Client: My target is a PepSY domain-containing protein from Acidobacteriota. The site combines a partly hydrophobic helical face with acidic loops, so how can one small binder suit both?

The target sequence is: MTMRLSTLALSSAIALAAHAASNVVPTPTRSACRATLSQADARLLAAATPNARAFQQNLHASLSTAIERSNATNVAVRVQATTPDHGKQEVGVYTVNLRSGRVTDDDQEPADDRETGAVRQRLIAKHCH

The starting minibinder, of 68 residues, is: SPEEFLRYLIDRAQKLIRKITEVIQELQDAIDDDDDDEIEKKRRRLRRLIKKLKQVIYVYIIYAKEHQ

In silico complex, binder last:
Amino acid sequence: MTMRLSTLALSSAIALAAHAASNVVPTPTRSACRATLSQADARLLAAATPNARAFQQNLHASLSTAIERSNATNVAVRVQATTPDHGKQEVGVYTVNLRSGRVTDDDQEPADDRETGAVRQRLIAKHCH
Amino acid sequence: SPEEFLRYLIDRAQKLIRKITEVIQELQDAIDDDDDDEIEKKRRRLRRLIKKLKQVIYVYIIYAKEHQ
């Protein structure tokens, strides 16, 4: 059962409501969706970084995530990899911007790639029904 | 493939070595300028980069041994 009010409760509901009430102005594209990602989304994005994927794919590691710091805008996520034979290794600490979904490492360098970006778009889409 | 992952680790180590070299120069510049705040910032950054490099080398050794 889909509630029409749930789409109006989104942070970008004003733009959607204006479109629904007016046929004169085209609705902005997906870039106008202003959903804020959750801490759970941030954990998924950090685990989808190229370094994290390399551990998972090549060391057969099980990834784990923990929130180290958070505020309304940014979440710092510690990613660890547990390997069958070599114990727990730290992959890195990644800061995720909850508005953009961009990911940086602890040296302030971009830490996302195209595959991380695909995860980001799927997470954004889930919030912008 | 093993070759792709070893190359990834080598490339990552090379980037870290370049960054460490740059930070060492920036640290020397901060020392020459007597900028205590910048000195501490560069020292912290240098320690982080060295820790990352040690981890990359460790993972390289483990993975290379397993895929000789």
């Amino acid at each position: 059962m889909t509630m029409r009010l749930s789409t109006l409760a989104l942070s970008s509901a004003i733009a959607l409501a204006a479109h629904a009430a007016s046929n004169v102005v085209p609705t902005p594209t997906r870039s106008a969706c202003r959903a804020t990602l959750s801490q759970a989304d941030a954990r998924l994005l950090a685990a989808a970084t190229p370094n994290a994927r390399a551990f998972q794919q090549n060391l057969h590691a099980s990834l784990s995530t923990a929130i180290e710091r958070s505020n309304a805008t940014n979440v710092a996520v510690r990613v660890q990899a547990t390997t069958p034979d070599h114990g727990k290794q730290e992959v890195g600490v990644y800061t995720v911007n909850l508005r953009s979904g961009r990911v940086t490492d602890d040296d302030q360098e971009p830490a996302d790639d195209r595959e991380t970006g695909a995860v980001r778009q799927r997470l954004i889409a889930k919030h912008c029904h | 493939s093993p070759e792709e992952f070893l190359r990834y680790l080598i490339d990552r180590a090379q980037k870290l070595i370049r960054k460490i070299t740059e930070v060492i120069q920036e640290l020397q510049d901060a020392i020459d300028d007597d900028d205590d705040d910048e000195i501490e910032k560069k020292r912290r950054r240098l320690r982080r980069l060295i820790k990352k490099l040690k981890q990359v080398i460790y993972v390289y050794i483990i993975y290379a041994k397993e895929h000789q």

Consultant: All structures and binding effects here come from calculation rather than experiment. Initially, the binder's Phe5, Tyr8, Val59 and Tyr63 meet the target's helical face, around Asn51, Ala54, Phe55, Asn58 and Leu59. Binder Lys19, Arg45 and Lys52 form salt bridges to the target's acidic loop. Each variant is compared with the template, the best design so far.

Client: What happens with Glu4Asp and Arg12Trp in the binder's first helix, plus Ile62Leu and Tyr63Phe in its second?

Consultant: Predicted affinity rises, and this becomes the template. Arg12 only grazes target Asn51, whereas tryptophan lies against Asn51 and Phe55. Phe63 keeps target Leu59 and trades Asn58 for His86. Position 62 still touches His86, and position 4 has no lasting contact. Extra buried surface may help, but the pose also shifts, and no single mutation can take the credit.

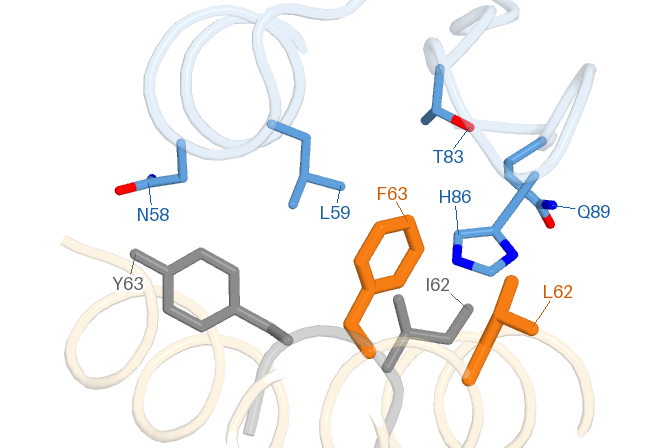
Tyr63Phe and Ile62Leu near target Leu59 and His86, with old side chains gray, new ones orange and target residues blue. Dashes in these pictures mark polar contacts in a single prediction; the text counts only contacts that most of the models share.

Client: And Phe5His with Glu66Asp, at opposite ends of the chain?

Consultant: Predicted affinity falls sharply, and no reliable complex emerges. Phe5 nestles among target Ala54, Phe55, Asn58 and Leu59, while Glu66 hydrogen-bonds to His86. The more polar histidine may suit that greasy patch poorly, though this pair alone cannot show it.

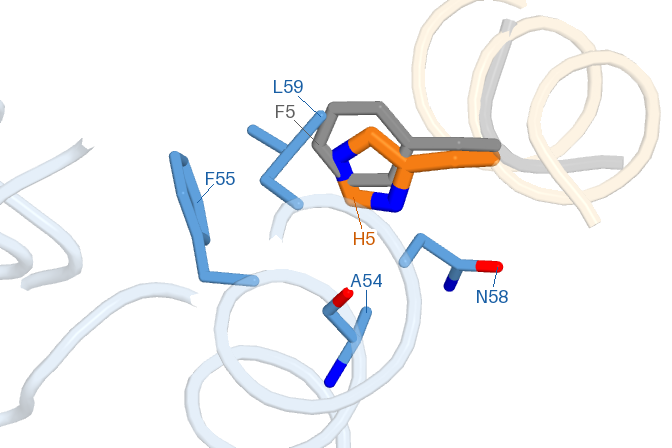
Phe5His overlaid on the template's pose, by target Ala54, Phe55, Asn58 and Leu59.

Client: What about Tyr8Phe in the first helix?

Consultant: Predicted affinity is essentially unchanged, so the template stays. Removing the hydroxyl loses the hydrogen bonds to target Asn51, but the ring still rests on Asn51 and Ala54. Those bonds apparently add little.

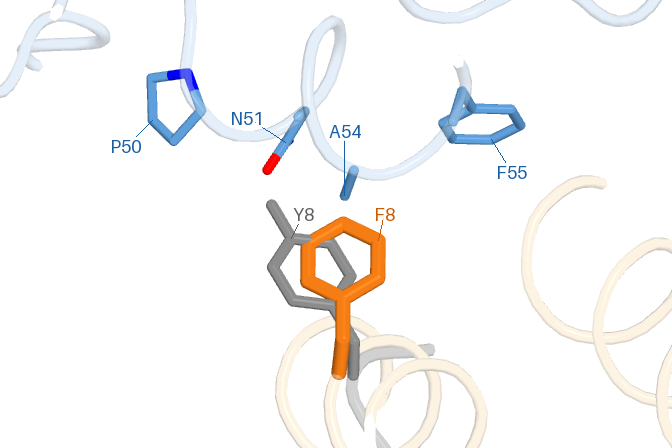
Tyr8Phe beside target Pro50, Asn51, Ala54 and Phe55.

Client: How does Leu49Glu, in the second helix, fare?

Consultant: It is predicted to bind far worse. Leucine sits against target Asp107, whereas glutamate brings negative charge close to both Asp106 and Asp107. Repulsion is the likely cause. The pose shifts too, and binder Phe5 loses its contact with target Phe55.

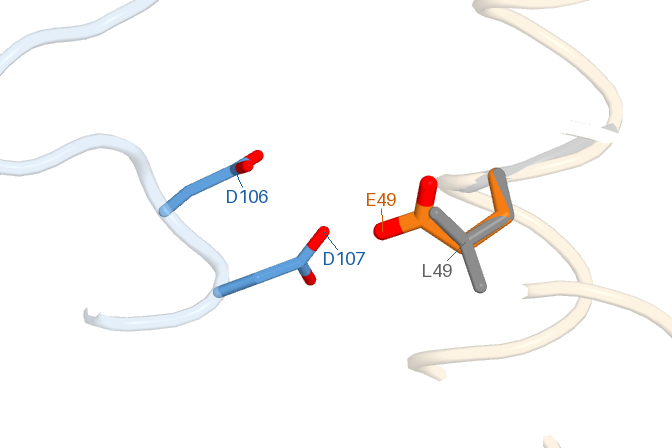
Leu49Glu by target Asp106 and Asp107, with the template overlaid on the variant's pose.

Client: Suppose we combine Lys19Ala and Arg45Tyr, one in each helix?

Consultant: Predicted affinity decreases steeply, with no dependable pose. In the template, Lys19 forms salt bridges with target Asp107 and Glu109, and Arg45 with Asp107. Both replacements are uncharged, which probably leaves the acidic loop short of partners.

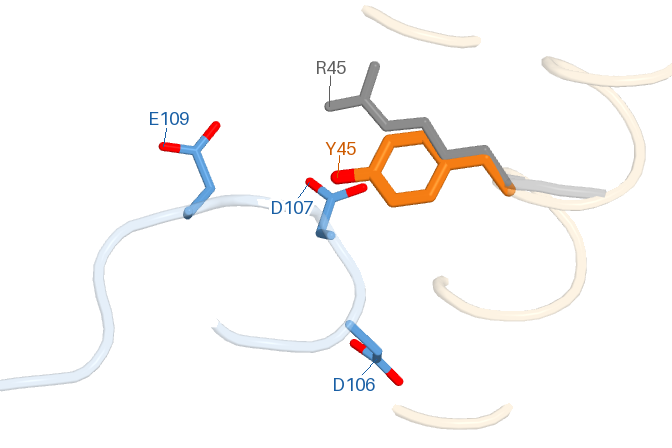
Arg45Tyr overlaid on the template's pose, near target Asp106, Asp107 and Glu109.

Client: What does Glu66Asp do alone, at the end of the second helix?

Consultant: Predicted affinity increases, and the mutation is carried forward. The contacts don't explain why: like glutamate, the shorter aspartate touches and hydrogen-bonds to target His86 while lying near the like-charged Asp85. This does point to Phe5His as the trouble in the earlier pair.

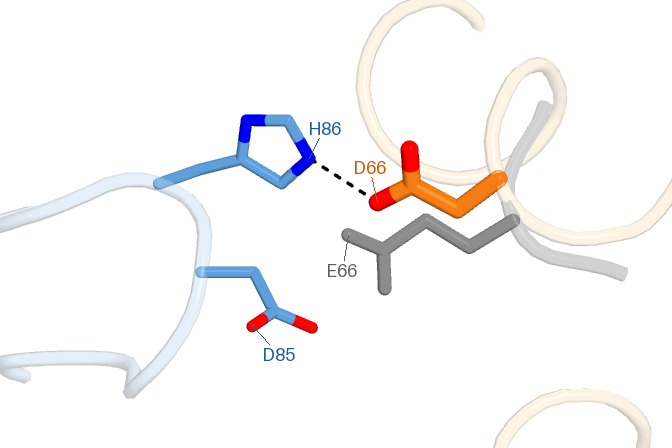
Glu66Asp beside target Asp85 and His86.

Client: How about Asp4Thr, Phe5Tyr, Trp12Tyr and Arg45Tyr?

Consultant: Predicted affinity is much lower, and the binder's placement becomes uncertain. In this template, Asp4 brushes target Asn58, Trp12 leans on Asn51, and Arg45 pairs with Asp107 and Glu109. Losing that positive charge could hurt, as could adding a hydroxyl to Phe5's hydrophobic contact, but the effects are entangled.

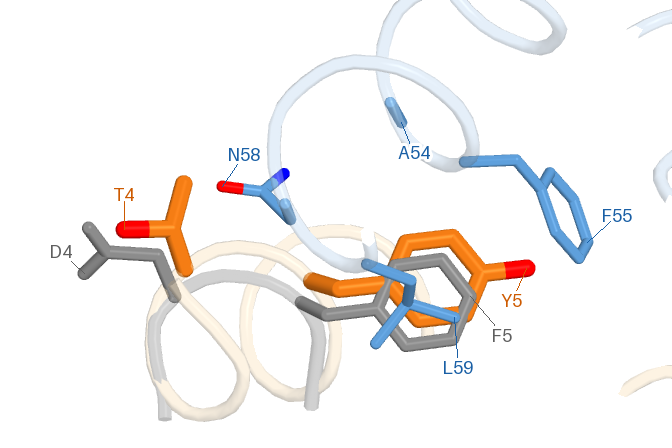
Phe5Tyr and Asp4Thr overlaid on the template's pose, by target Ala54, Phe55, Asn58 and Leu59.

Client: And Tyr8Gln, Lys19Glu, Arg48Val and Leu49Glu, spread over both helices?

Consultant: This variant is predicted to bind much worse and has no convincing pose. It removes Tyr8's ring from target Asn51 and Ala54, and the arginine that hydrogen-bonds to Asp106's backbone. It also reverses the charge facing Glu109 at position 19. Leu49Glu, costly alone, might suffice to explain the result.

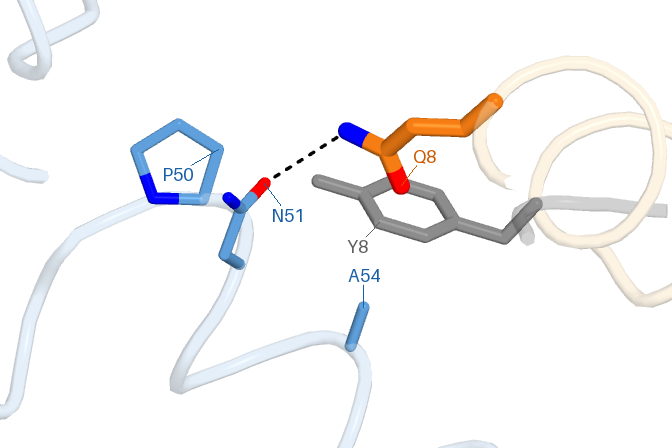
Tyr8Gln near target Pro50, Asn51 and Ala54.

Client: What follows from Ser1Asp at the N-terminus, with Phe5Leu, Lys52Asn and Phe63Tyr?

Consultant: Predicted affinity falls a long way, leaving no trustworthy structure. In the template, Ser1's backbone hydrogen-bonds to target Asn58, Lys52 bonds to Val91's backbone, and Phe63 touches Leu59, Thr83 and His86. Leucine may cover the helical face less fully than Phe5, and a positive charge disappears, but neither explanation is isolated.

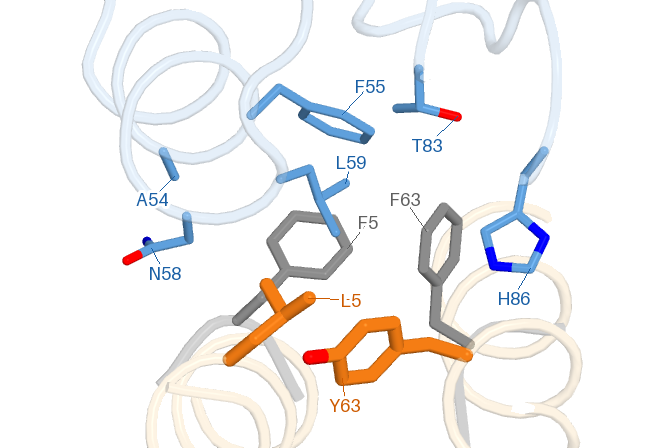
Phe5Leu and Phe63Tyr near target Ala54, Phe55, Asn58, Leu59, Thr83 and His86.

Client: What about Arg48Ile, in the second helix?

Consultant: Predicted affinity holds about level, and the template is kept. Isoleucine replaces the hydrogen bond to target Asp106's backbone with simple packing against that residue. Meanwhile, binder Lys52 leaves Val91 for salt bridges with Asp105 and Asp106, which may compensate.

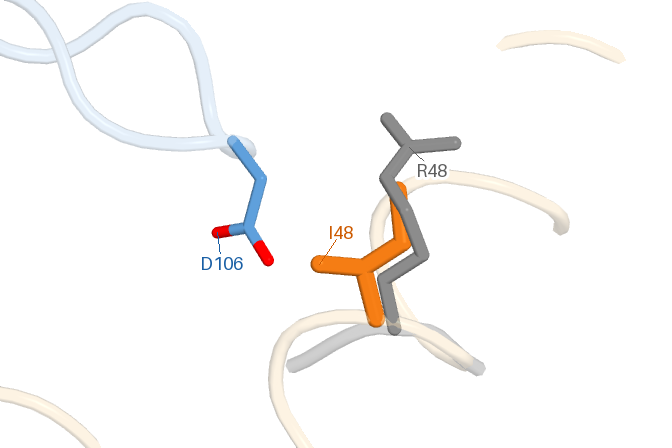
Arg48Ile beside target Asp106.

Client: And Ser1Ala, Phe5Leu, Arg45Pro and Lys52Arg together?

Consultant: Predicted affinity decreases greatly, and the docking is unresolved. Proline cannot make Arg45's salt bridges to target Asp107 and Glu109, and it may distort the second helix. Phe5's ring is also gone. Alanine keeps the backbone group used by Ser1, and arginine keeps Lys52's charge, so those look milder, though their share is unknown.

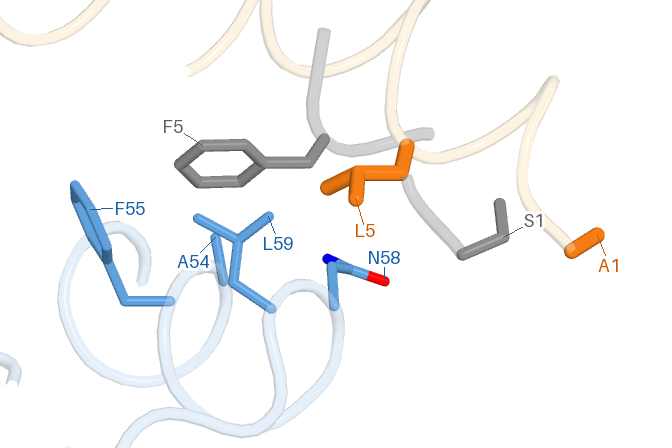
Phe5Leu and Ser1Ala by target Ala54, Phe55, Asn58 and Leu59.

Client: How do Lys19Leu and Leu62Tyr do, one per helix?

Consultant: Predicted affinity is lower. Leu19 gives up the salt bridge to target Glu109 and merely skims Asp107, although binder Lys15 now pairs with Glu109. The bulkier Tyr62 reaches target Leu59 as well as His86, while binder Phe5 loses target Phe55. Either the missing charge or the added bulk could be responsible.

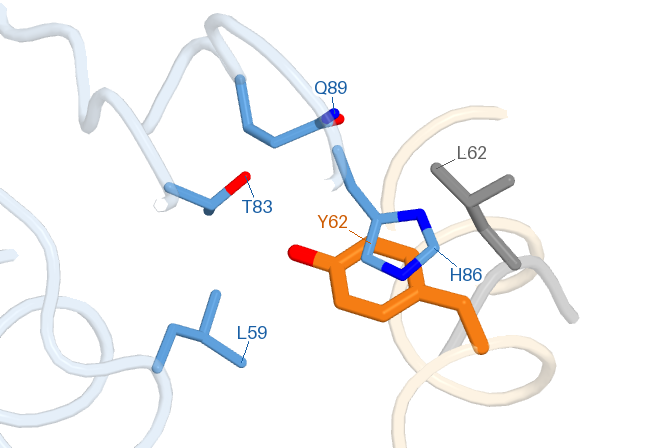
Leu62Tyr among target Leu59, Thr83, His86 and Gln89.

Client: What of Lys15Glu in the first helix and Lys41Asp in the second?

Consultant: The pair is predicted to bind about as well as the template, which stays. Neither position has a persistent target contact before or after. Added negative charge seems tolerable when it is away from the target's carboxylates.

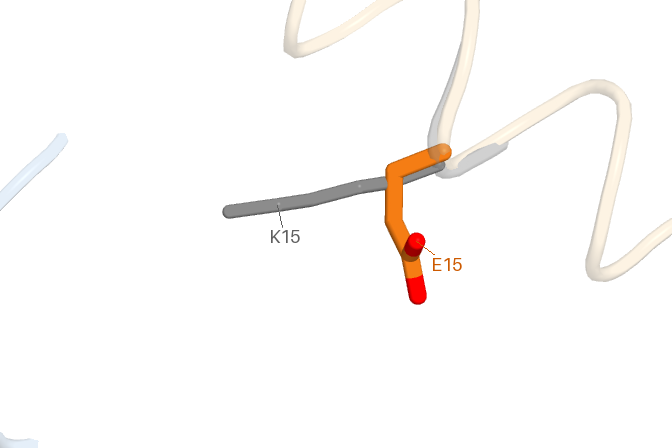
Lys15Glu, with no target residue near enough to draw.

Client: And Asp4Glu with Arg48Leu?

Consultant: Predicted affinity hardly moves, so neither is adopted. Position 4 still just brushes target Asn58. Leu48 exchanges the hydrogen bond to Asp106's backbone for packing against Asp106 and Asp107, and binder Lys52 again turns to Asp105 and Asp106. Arginine appears dispensable at 48.

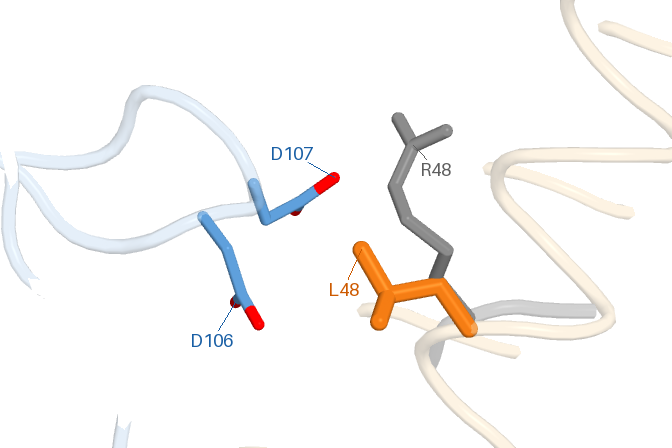
Arg48Leu beside target Asp106 and Asp107.

Client: What happens with Pro2His, Phe5Gln, Arg48Val and Tyr58Leu?

Consultant: Predicted affinity is far lower, with no credible binding arrangement. Binder Pro2 and Tyr58 have only glancing contacts, with target Asn58 and Gln89 respectively, and position 48 tolerates other aliphatic residues. That makes polar glutamine in place of Phe5 the leading suspect, without proving it.

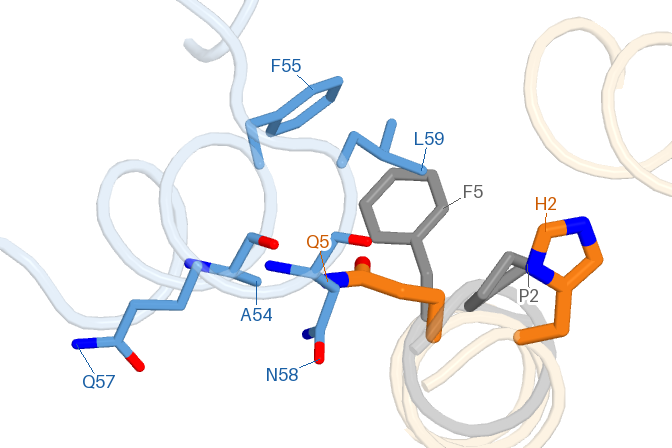
Phe5Gln and Pro2His overlaid on the template's pose, near target Ala54, Phe55, Asn58 and Leu59.

Client: What about Pro2Leu in the first helix and Gln55Arg in the second?

Consultant: This variant is predicted to bind better and becomes the template. Leu2 lightly touches target Leu59 as well as Asn58, which proline also grazes. Gln55 scarcely reaches Glu90 on a target strand, whereas arginine lies against it. Their opposite charges may help, although no salt bridge is modelled between them. Binder Lys52 also switches from Val91 to Asp105 and Asp106, but that occurs without gain in other variants. The two mutations' contributions remain unseparated.

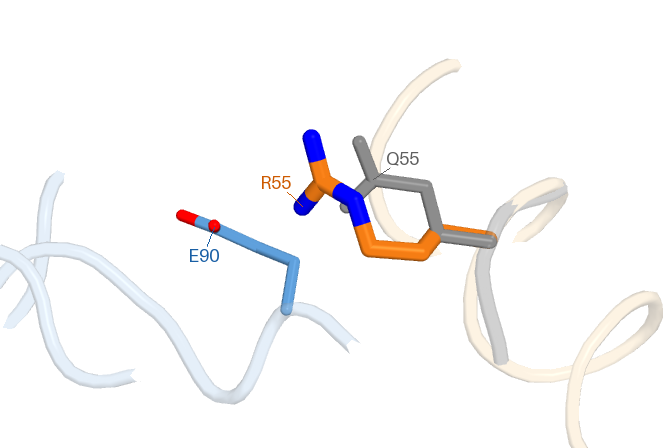
Gln55Arg beside target Glu90.

Client: Which design is best overall?

Consultant: That last one, with a confidently modelled interface and a predicted affinity far higher than at the start. It carries Pro2Leu, Glu4Asp, Arg12Trp, Gln55Arg, Ile62Leu, Tyr63Phe and Glu66Asp.

Its sequence is: SLEDFLRYLIDWAQKLIRKITEVIQELQDAIDDDDDDEIEKKRRRLRRLIKKLKRVIYVYILFAKDHQ

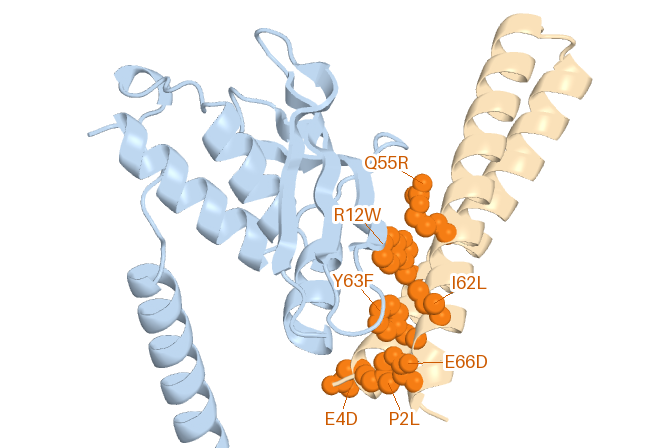
The final complex, with the target pale blue, the binder pale orange and side chains that differ from the start as orange spheres.

Client: So what does this target want from a binder?

Consultant: On the helical face, the predictions favor hydrophobic cover: Phe5 against target Ala54, Phe55, Asn58 and Leu59, supported by a ring at 8, Trp12 and Val59. Every variant replacing Phe5 is predicted to bind far worse, though each has other mutations too. Around target His86, the favored set is Leu62, Phe63 and Asp66.

Facing the acids, the predictions favor positive side chains: Lys19 and Arg45 toward Asp107 and Glu109, Lys52 toward Asp105 and Asp106, and possibly Arg55 toward Glu90. Position 48 accepts arginine, isoleucine or leucine, while 15 and 41 tolerate acids. The predictions argue for keeping Leu49 and, most clearly, for avoiding negative charge there, beside target Asp106 and Asp107.